A binder for this site has to cover oily side chains without stranding the charged and polar groups among them. The target is a putative quinol monooxygenase from Undibacterium arcticum, and the site spans both helices and strands.

Target sequence: MNKFVLLVEFQVKPDDLTQFMDLVNANAHASVADEPGCLQFDVMQTLDDPCKVVLYEVYASENAFKEHMAMPHTQSFLAAGKPLVSGQKGLPMSRKAAPPIKHG

Starting minibinder: SLIAELLDELMDEFRPSGDRKRIRRVFKREVKRLKREMKKQGGGSGESFFIIIFVLEFFFQILQQMSEERKKEKKKKKKQ

The two are predicted to dock like this:
């Protein structure tokens, strides 16, 4: 229960959505693959506005999140993504329950 | 790396107290240091310093939210 959980919301410019999704998906993959402290990194779009992209991020600790922010892939994503979005908001979360994921 | 050092300094201020004013003071000092370093390199390669500042600002805003939630939780426990 000492995991650090973050929800990140982006409002993506419509003409730049495909490019942004390529960048954020690559960053999500790199985060889980290369960071032992990144336990989960889901990329989602709202059904009513595909330009609203939402990330659900789970880190082993606050220090693991700090290390994620220092990673080259994170910096590259934020640099390339910044001109493609009109808004960005991070929401640190208290995760109240995390039942095991079942096979589909 | 420089960004790792700067993030550590913010975390070190956040961890013991979570005082929003103290964390903001550290953040402002770090941005000032980054702008000074950018001038020393001639300004023409400032894109990487802008990226570092953006990363630092995002992390700082997260810490500010966490500090505010710590304060709200202390208030709730006091009333119980």
């Amino acid at each position: 229960m000492n995991k650090f959980v973050l929800l990140v919301e982006f409002q993506v410019k419509p003409d730049d959505l495909t490019q942004f999704m390529d960048l954020v998906n690559a960053n999500a993959h790199a985060s889980v693959a290369d960071e032992p402290g990144c336990l989960q990194f889901d990329v989602m779009q709202t059904l009513d506005d595909p330009c609203k992209v939402v990330l659900y991020e789970v880190y082993a600790s606050e220090n693991a999140f700090k290390e994620h922010m220092a990673m080259p892939h994170t910096q590259s994503f934020l640099a390339a993504g910044k001109p493609l979005v009109s808004g960005q908001k991070g929401l640190p979360m208290s995760r109240k329950a995390a039942p095991p994921i079942k096979h589909g | 790396s420089l960004i790792a050092e700067l993030l550590d300094e913010l975390m070190d201020e956040f961890r013991p107290s979570g005082d929003r004013k103290r964390i903001r003071r550290v953040f402002k000092r770090e941005v000032k240091r980054l702008k000074r370093e950018m001038k020393k390199q001639g300004g023409g390669s400032g894109e990487s310093f802008f990226i570092i500042i953006f990363v630092l600002e995002f992390f700082f805003q997260i810490l500010q939210q966490m500090s505010e939630e710590r304060k709200k939780e202390k208030k709730k426990k006091k009333k119980q």

Every structure and outcome here comes from computation, with no affinity measured. Each round alters the working design, the best so far, and all substitutions are in the binder.

Do L7->H, F54->E, F59->L and I62->L help or harm? L7, in helix 1, touches target K66, M69 and A70. In helix 3, F54 meets target L78 and K82, F59 target F65 and K66, and I62 target F65, G90 and P92. They harm predicted binding severely, leaving no reliable placement. Polar groups at two oily contacts may be responsible.

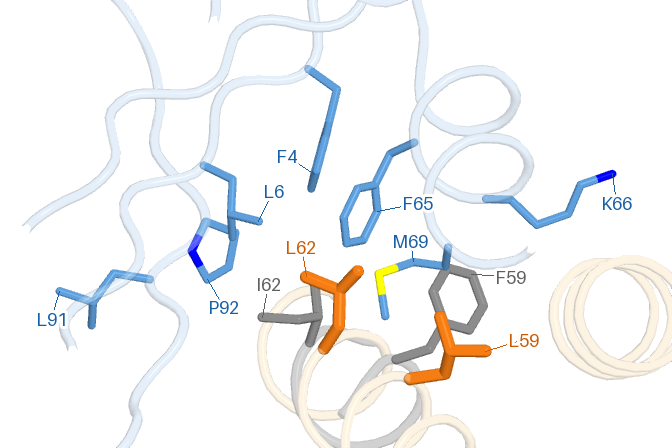
Binder I62->L and F59->L, overlaid on the earlier pose near target F65, K66 and P92, with old side chains gray, new ones orange and target residues blue. Only one of the repeated predictions is pictured each time, with dashes for its possible hydrogen bonds; a bond that most other predictions lack is treated as absent in the text.

Keep or cut D8->T, F58->Y, I62->A and Q65->G? D8 forms a salt bridge with target K66, F58 reaches target V8, M69, Q88 and G90, I62 adjoins target F65, and Q65 hydrogen-bonds to the target's G90 backbone. Cut: predicted binding falls sharply, and the pose is uncertain. Losing charge pairing, hydrogen bonding and bulk together could explain it.

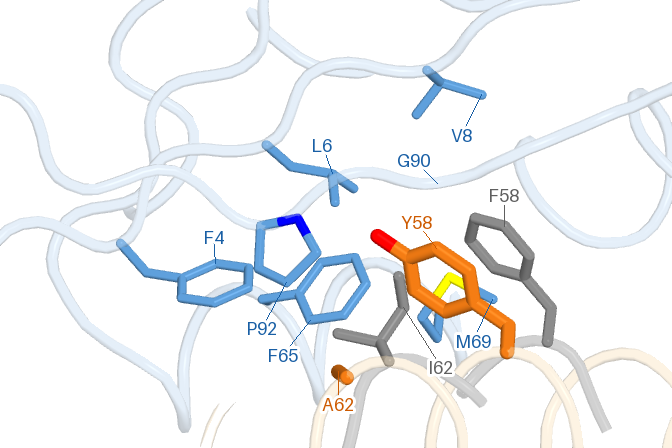
Binder F58->Y and I62->A, overlaid on the earlier pose near target V8, F65 and G90.

How do F54->L, Q65->I and K76->E rate? F54 rests on target L78 and K82, Q65 bonds to target G90, and K76 has no lasting partner. They hurt badly in the prediction, which yields no trustworthy complex. Isoleucine's side chain cannot hydrogen-bond, a possible but unisolated cause.

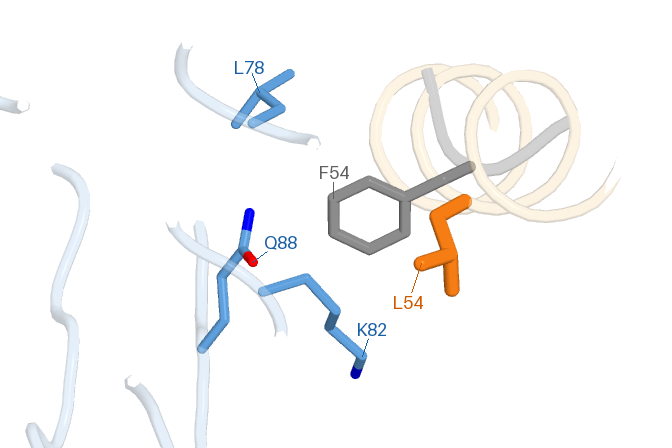
Binder F54->L beside target L78, K82 and Q88.

Is there any benefit from F54->G, F58->Y and Q65->K? These helix 3 residues touch target L78, V8 and G90 respectively, among others. None: they are a large predicted liability, with no dependable pose. Glycine may loosen the helix, while tyrosine brings a hydroxyl into largely oily surroundings.

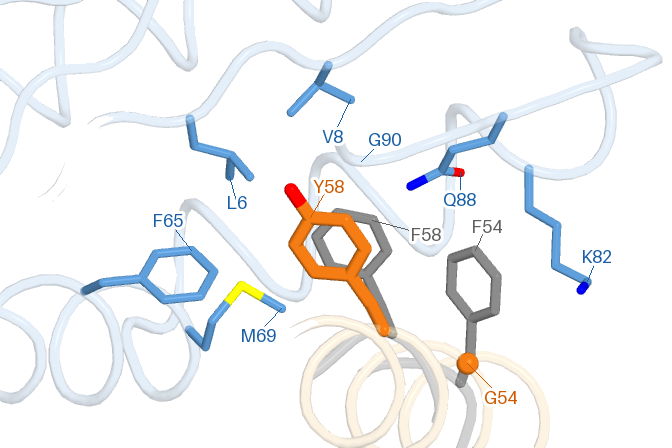
Binder F58->Y and F54->G, overlaid on the earlier pose near target V8, M69 and K82.

Could A4->I, M11->L and F14->M weaken the interaction? In helix 1, A4 grazes target A70, M11 lies against target E62 and K66, and F14 meets target E62. Yes, a large weakening is predicted, and placement becomes uncertain. All three stay hydrophobic, so shape may be the issue.

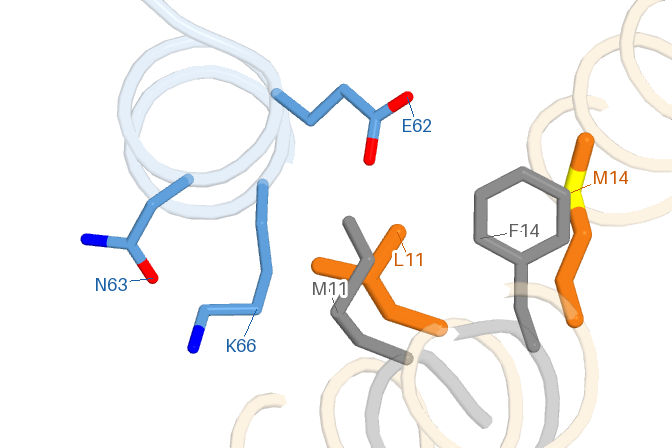
Binder M11->L and F14->M beside target E62, N63 and K66.

Do L7->V, D8->E and F59->L help or harm? All three original residues touch target K66, D8 through its salt bridge. They do heavy harm to computed binding, and no convincing pose emerges. Though conservative, these substitutions all change reach, which may spoil the fit around that lysine.

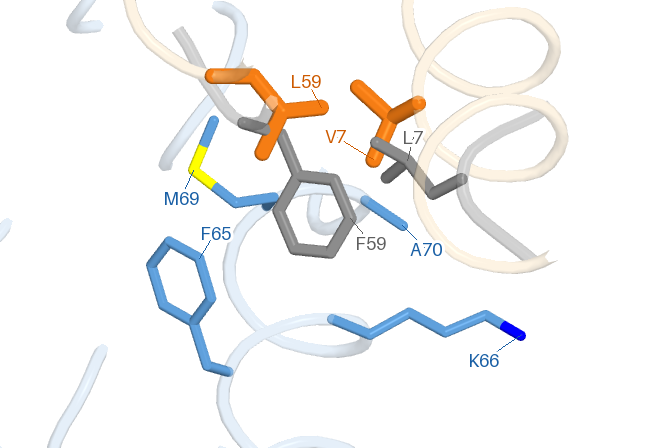
Binder L7->V and F59->L beside target F65, K66, M69 and A70.

What is the call on I3->Y, A4->Q, M11->L and I52->D? I3 brushes target A70 and Q75, A4 brushes target A70, M11 meets target E62 and K66, and I52 makes no regular contact. Cut, since modelled binding is far poorer and the pose unresolved. Aspartate might destabilize helix 3, but the contacts give no clear explanation.

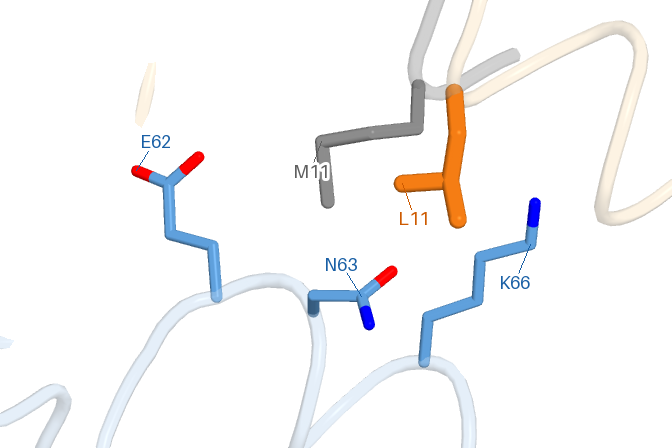
Binder M11->L beside target E62, N63 and K66.

Are A4->M, F54->H and Q65->G helpful, hurtful or neutral? A4 skims target A70, F54 covers target L78 and K82, and Q65 meets target G90 and P92. They are predicted to hurt greatly, with no credible placement. A more polar ring and a helix-loosening glycine are plausible causes.

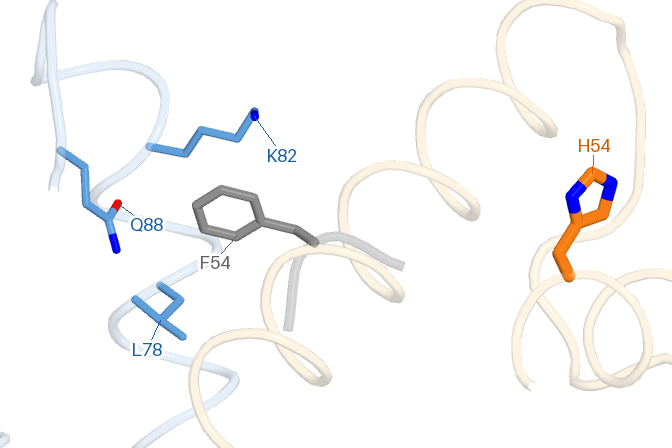
Binder F54->H, overlaid on the earlier pose near target L78, K82 and Q88.

Does anything come of M11->Y, F14->V, I51->R and F59->L? M11 and F14 share target E62, I51 lies against target Q75 and A79, and F59 against target F65 and K66. Only a large predicted loss, without a settled pose. Arginine may be too bulky there, and every variant with F59->L has fared poorly, though it never appears alone.

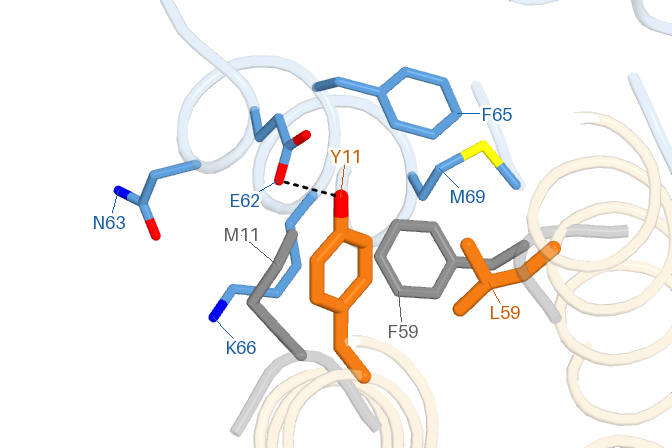
Binder M11->Y and F59->L beside target E62, F65 and K66.

Might I3->M, L7->T, F14->L and I62->M weaken binding? I3 grazes target A70 and Q75, L7 covers target M69 and its neighbours, F14 meets target E62, and I62 target F65, G90 and P92. Yes, predicted binding drops steeply and the pose is unreliable. Threonine may be too short and polar to replace leucine.

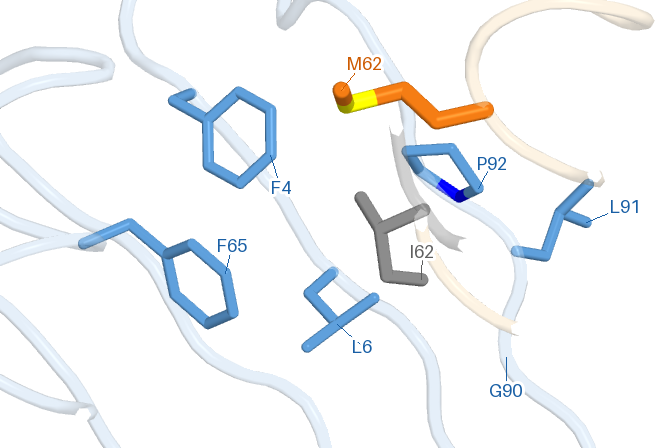
Binder I62->M beside target F65, G90 and P92.

Do M11->L, Q65->K, E68->K and K77->E help or harm? M11 touches target E62 and K66, Q65 target G90 and P92, and the other two have no consistent partner. They harm predicted binding, though less drastically. L11 trades target K66 for N63, K65 keeps the backbone hydrogen bond and proline contact, and K68 and E77 stay unengaged. Losing the lysine contact may matter. The starting sequence remains the working design.

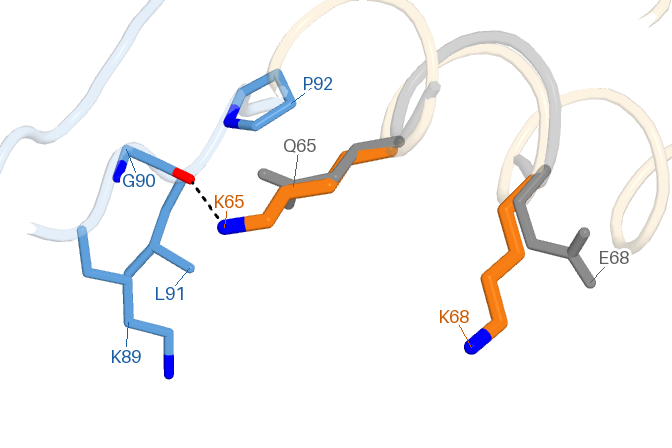
Binder Q65->K and E68->K beside target K89, G90 and P92.

Keep or cut S48->Q, I52->Y, F54->L and I62->V? In helix 3, S48 and I52 lack steady contacts, F54 meets target L78 and K82, and I62 target F65, G90 and P92. Keep: predicted binding improves, and all four enter the working design. Q48 and Y52 brush target Q75, L54 retains only target K82, and V62 touches target L6, F65 and P92. Binder F58 also reaches target L6, while binder Q61 takes over the bond to target G90 from Q65. The smaller side chains may let the helix settle closer to the strands, although F54->L also featured in a large loss and earns no separate credit.

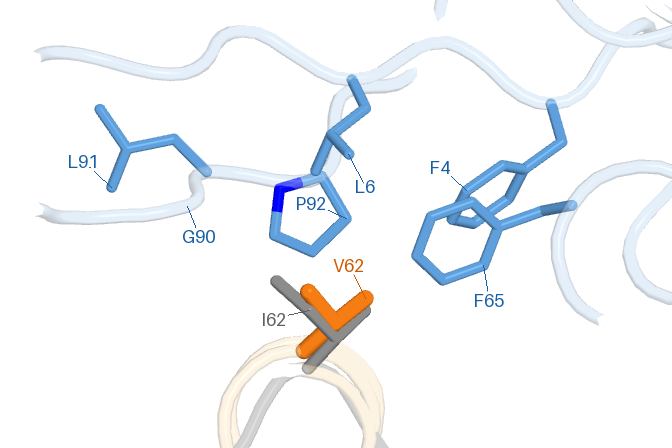
Binder I62->V beside target L6, F65 and P92.

How do Q48->K, Y52->L, L54->F and K71->E rate? Q48 and Y52 graze target Q75, L54 touches target K82, and K71 has no regular partner. They hurt, by prediction, and are dropped. F54 reaches target L78, K82 and Q88, and L52 still skims target Q75, but K48 and binder I51 lose that glutamine, and E71 stays unengaged. The ring's wider contact may not repay the loss at target Q75.

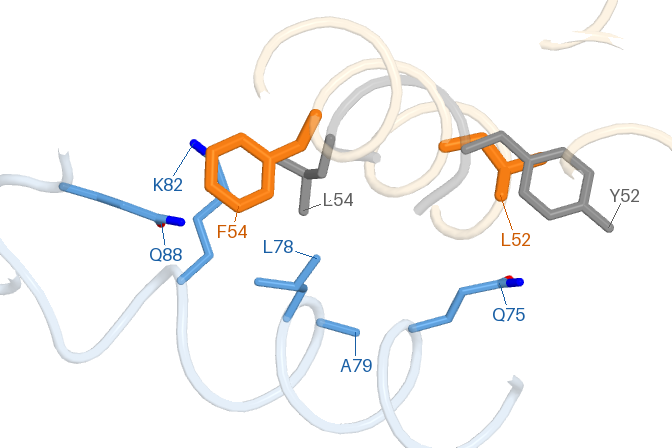
Binder L54->F and Y52->L beside target Q75, L78 and K82.

Is there a benefit from L7->F, I51->N and L54->Q? L7 lies on target K66, M69 and A70, I51 on target Q75 and A79, and L54 on target K82. No, they are a major computed liability, leaving the pose in doubt. The ring may crowd the target helix, and the amides offer little oily surface.

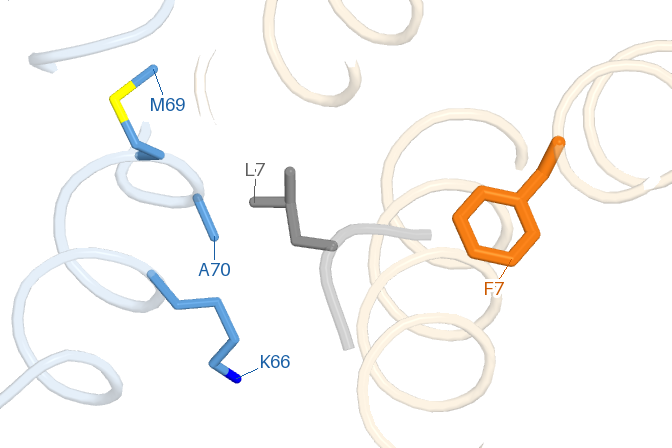
Binder L7->F, overlaid on the earlier pose near target K66, M69 and A70.

Could Q48->H, V55->G and Q61->T weaken the interaction? Q48 brushes target Q75, V55 touches target M69 and Q75, and Q61 bonds to the target's G90 backbone. Yes, the predicted weakening is severe, with no secure placement. Glycine probably leaves a gap, and threonine may not reach the strand.

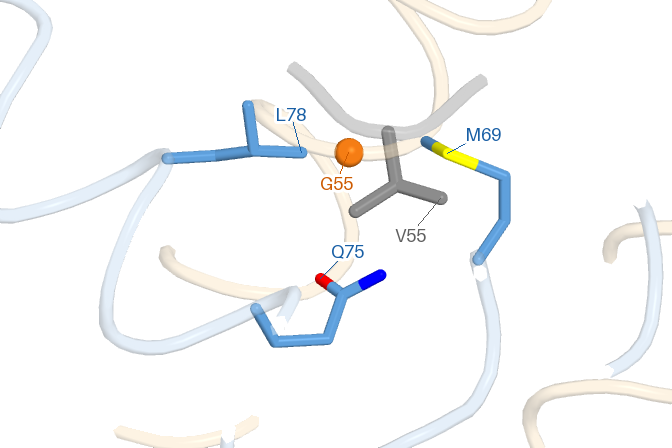
Binder V55->G beside target M69, Q75 and L78.

Do R15->Q, I51->T and S67->V help or harm? I51 touches target Q75 and A79, while R15, in a loop, and S67, in helix 3, have no lasting contacts. They help predicted binding, and all three are kept. T51 holds both partners, Q15 grazes target E62, and V67 stays unengaged. Binder F14 now rests against target E62, while binder I3 leaves target A70. Threonine retains isoleucine's branching, unlike the arginine and asparagine tried earlier, and may suit this partly polar spot, but no substitution is isolated.

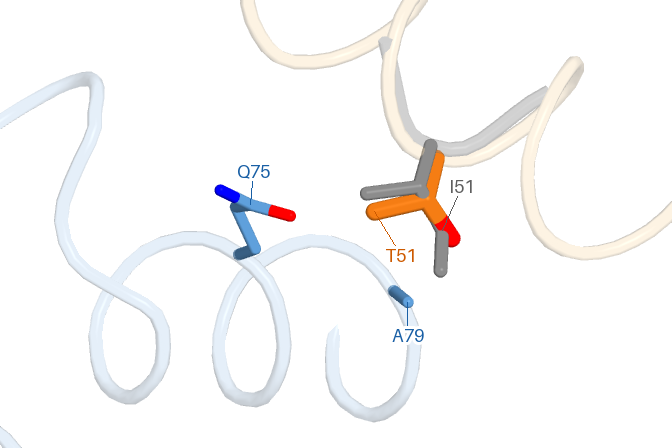
Binder I51->T beside target Q75 and A79.

The best design overall carries R15->Q, S48->Q, I51->T, I52->Y, F54->L, I62->V and S67->V. It has a confidently modelled interface and is predicted to bind far better than the start.

Final sequence: SLIAELLDELMDEFQPSGDRKRIRRVFKREVKRLKREMKKQGGGSGEQFFTYILVLEFFFQVLQQMVEERKKEKKKKKKQ

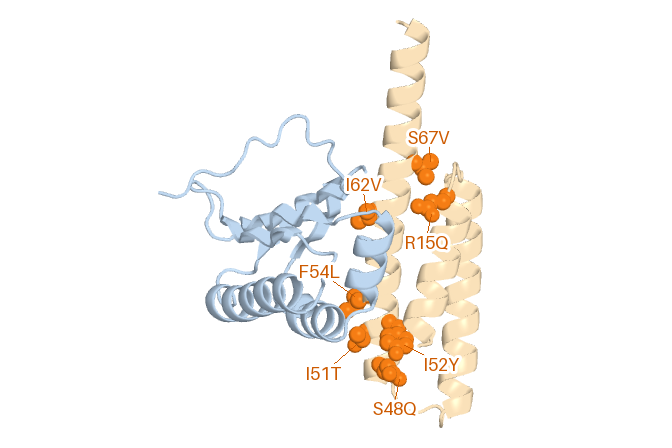
The final complex, with the target pale blue, the binder pale orange and side chains that differ from the start as orange spheres.

The predictions favor a hydrophobic centre: binder F58 over target L6, V8 and M69, F59 against target F65, V55 against target M69, and a compact V62 beside target L6 and F65. Binder M66 extends this cover to target F4 and P92. Around target K66 and E62, they favor oily L7, M11 and F14, with acidic D8 pairing with the lysine. The target's G90 backbone appears to want a long hydrogen-bonding side chain, here binder Q61. Toward target Q75, A79 and K82, branched T51 and L54 suffice, with binder F50 also meeting the lysine.

The predictions argue against glycine in helix 3's contact face, polar replacements at binder positions 7 and 54, and reshaping L7, M11, F58 or F59. Because substitutions always come in groups, these preferences for individual positions remain inferences.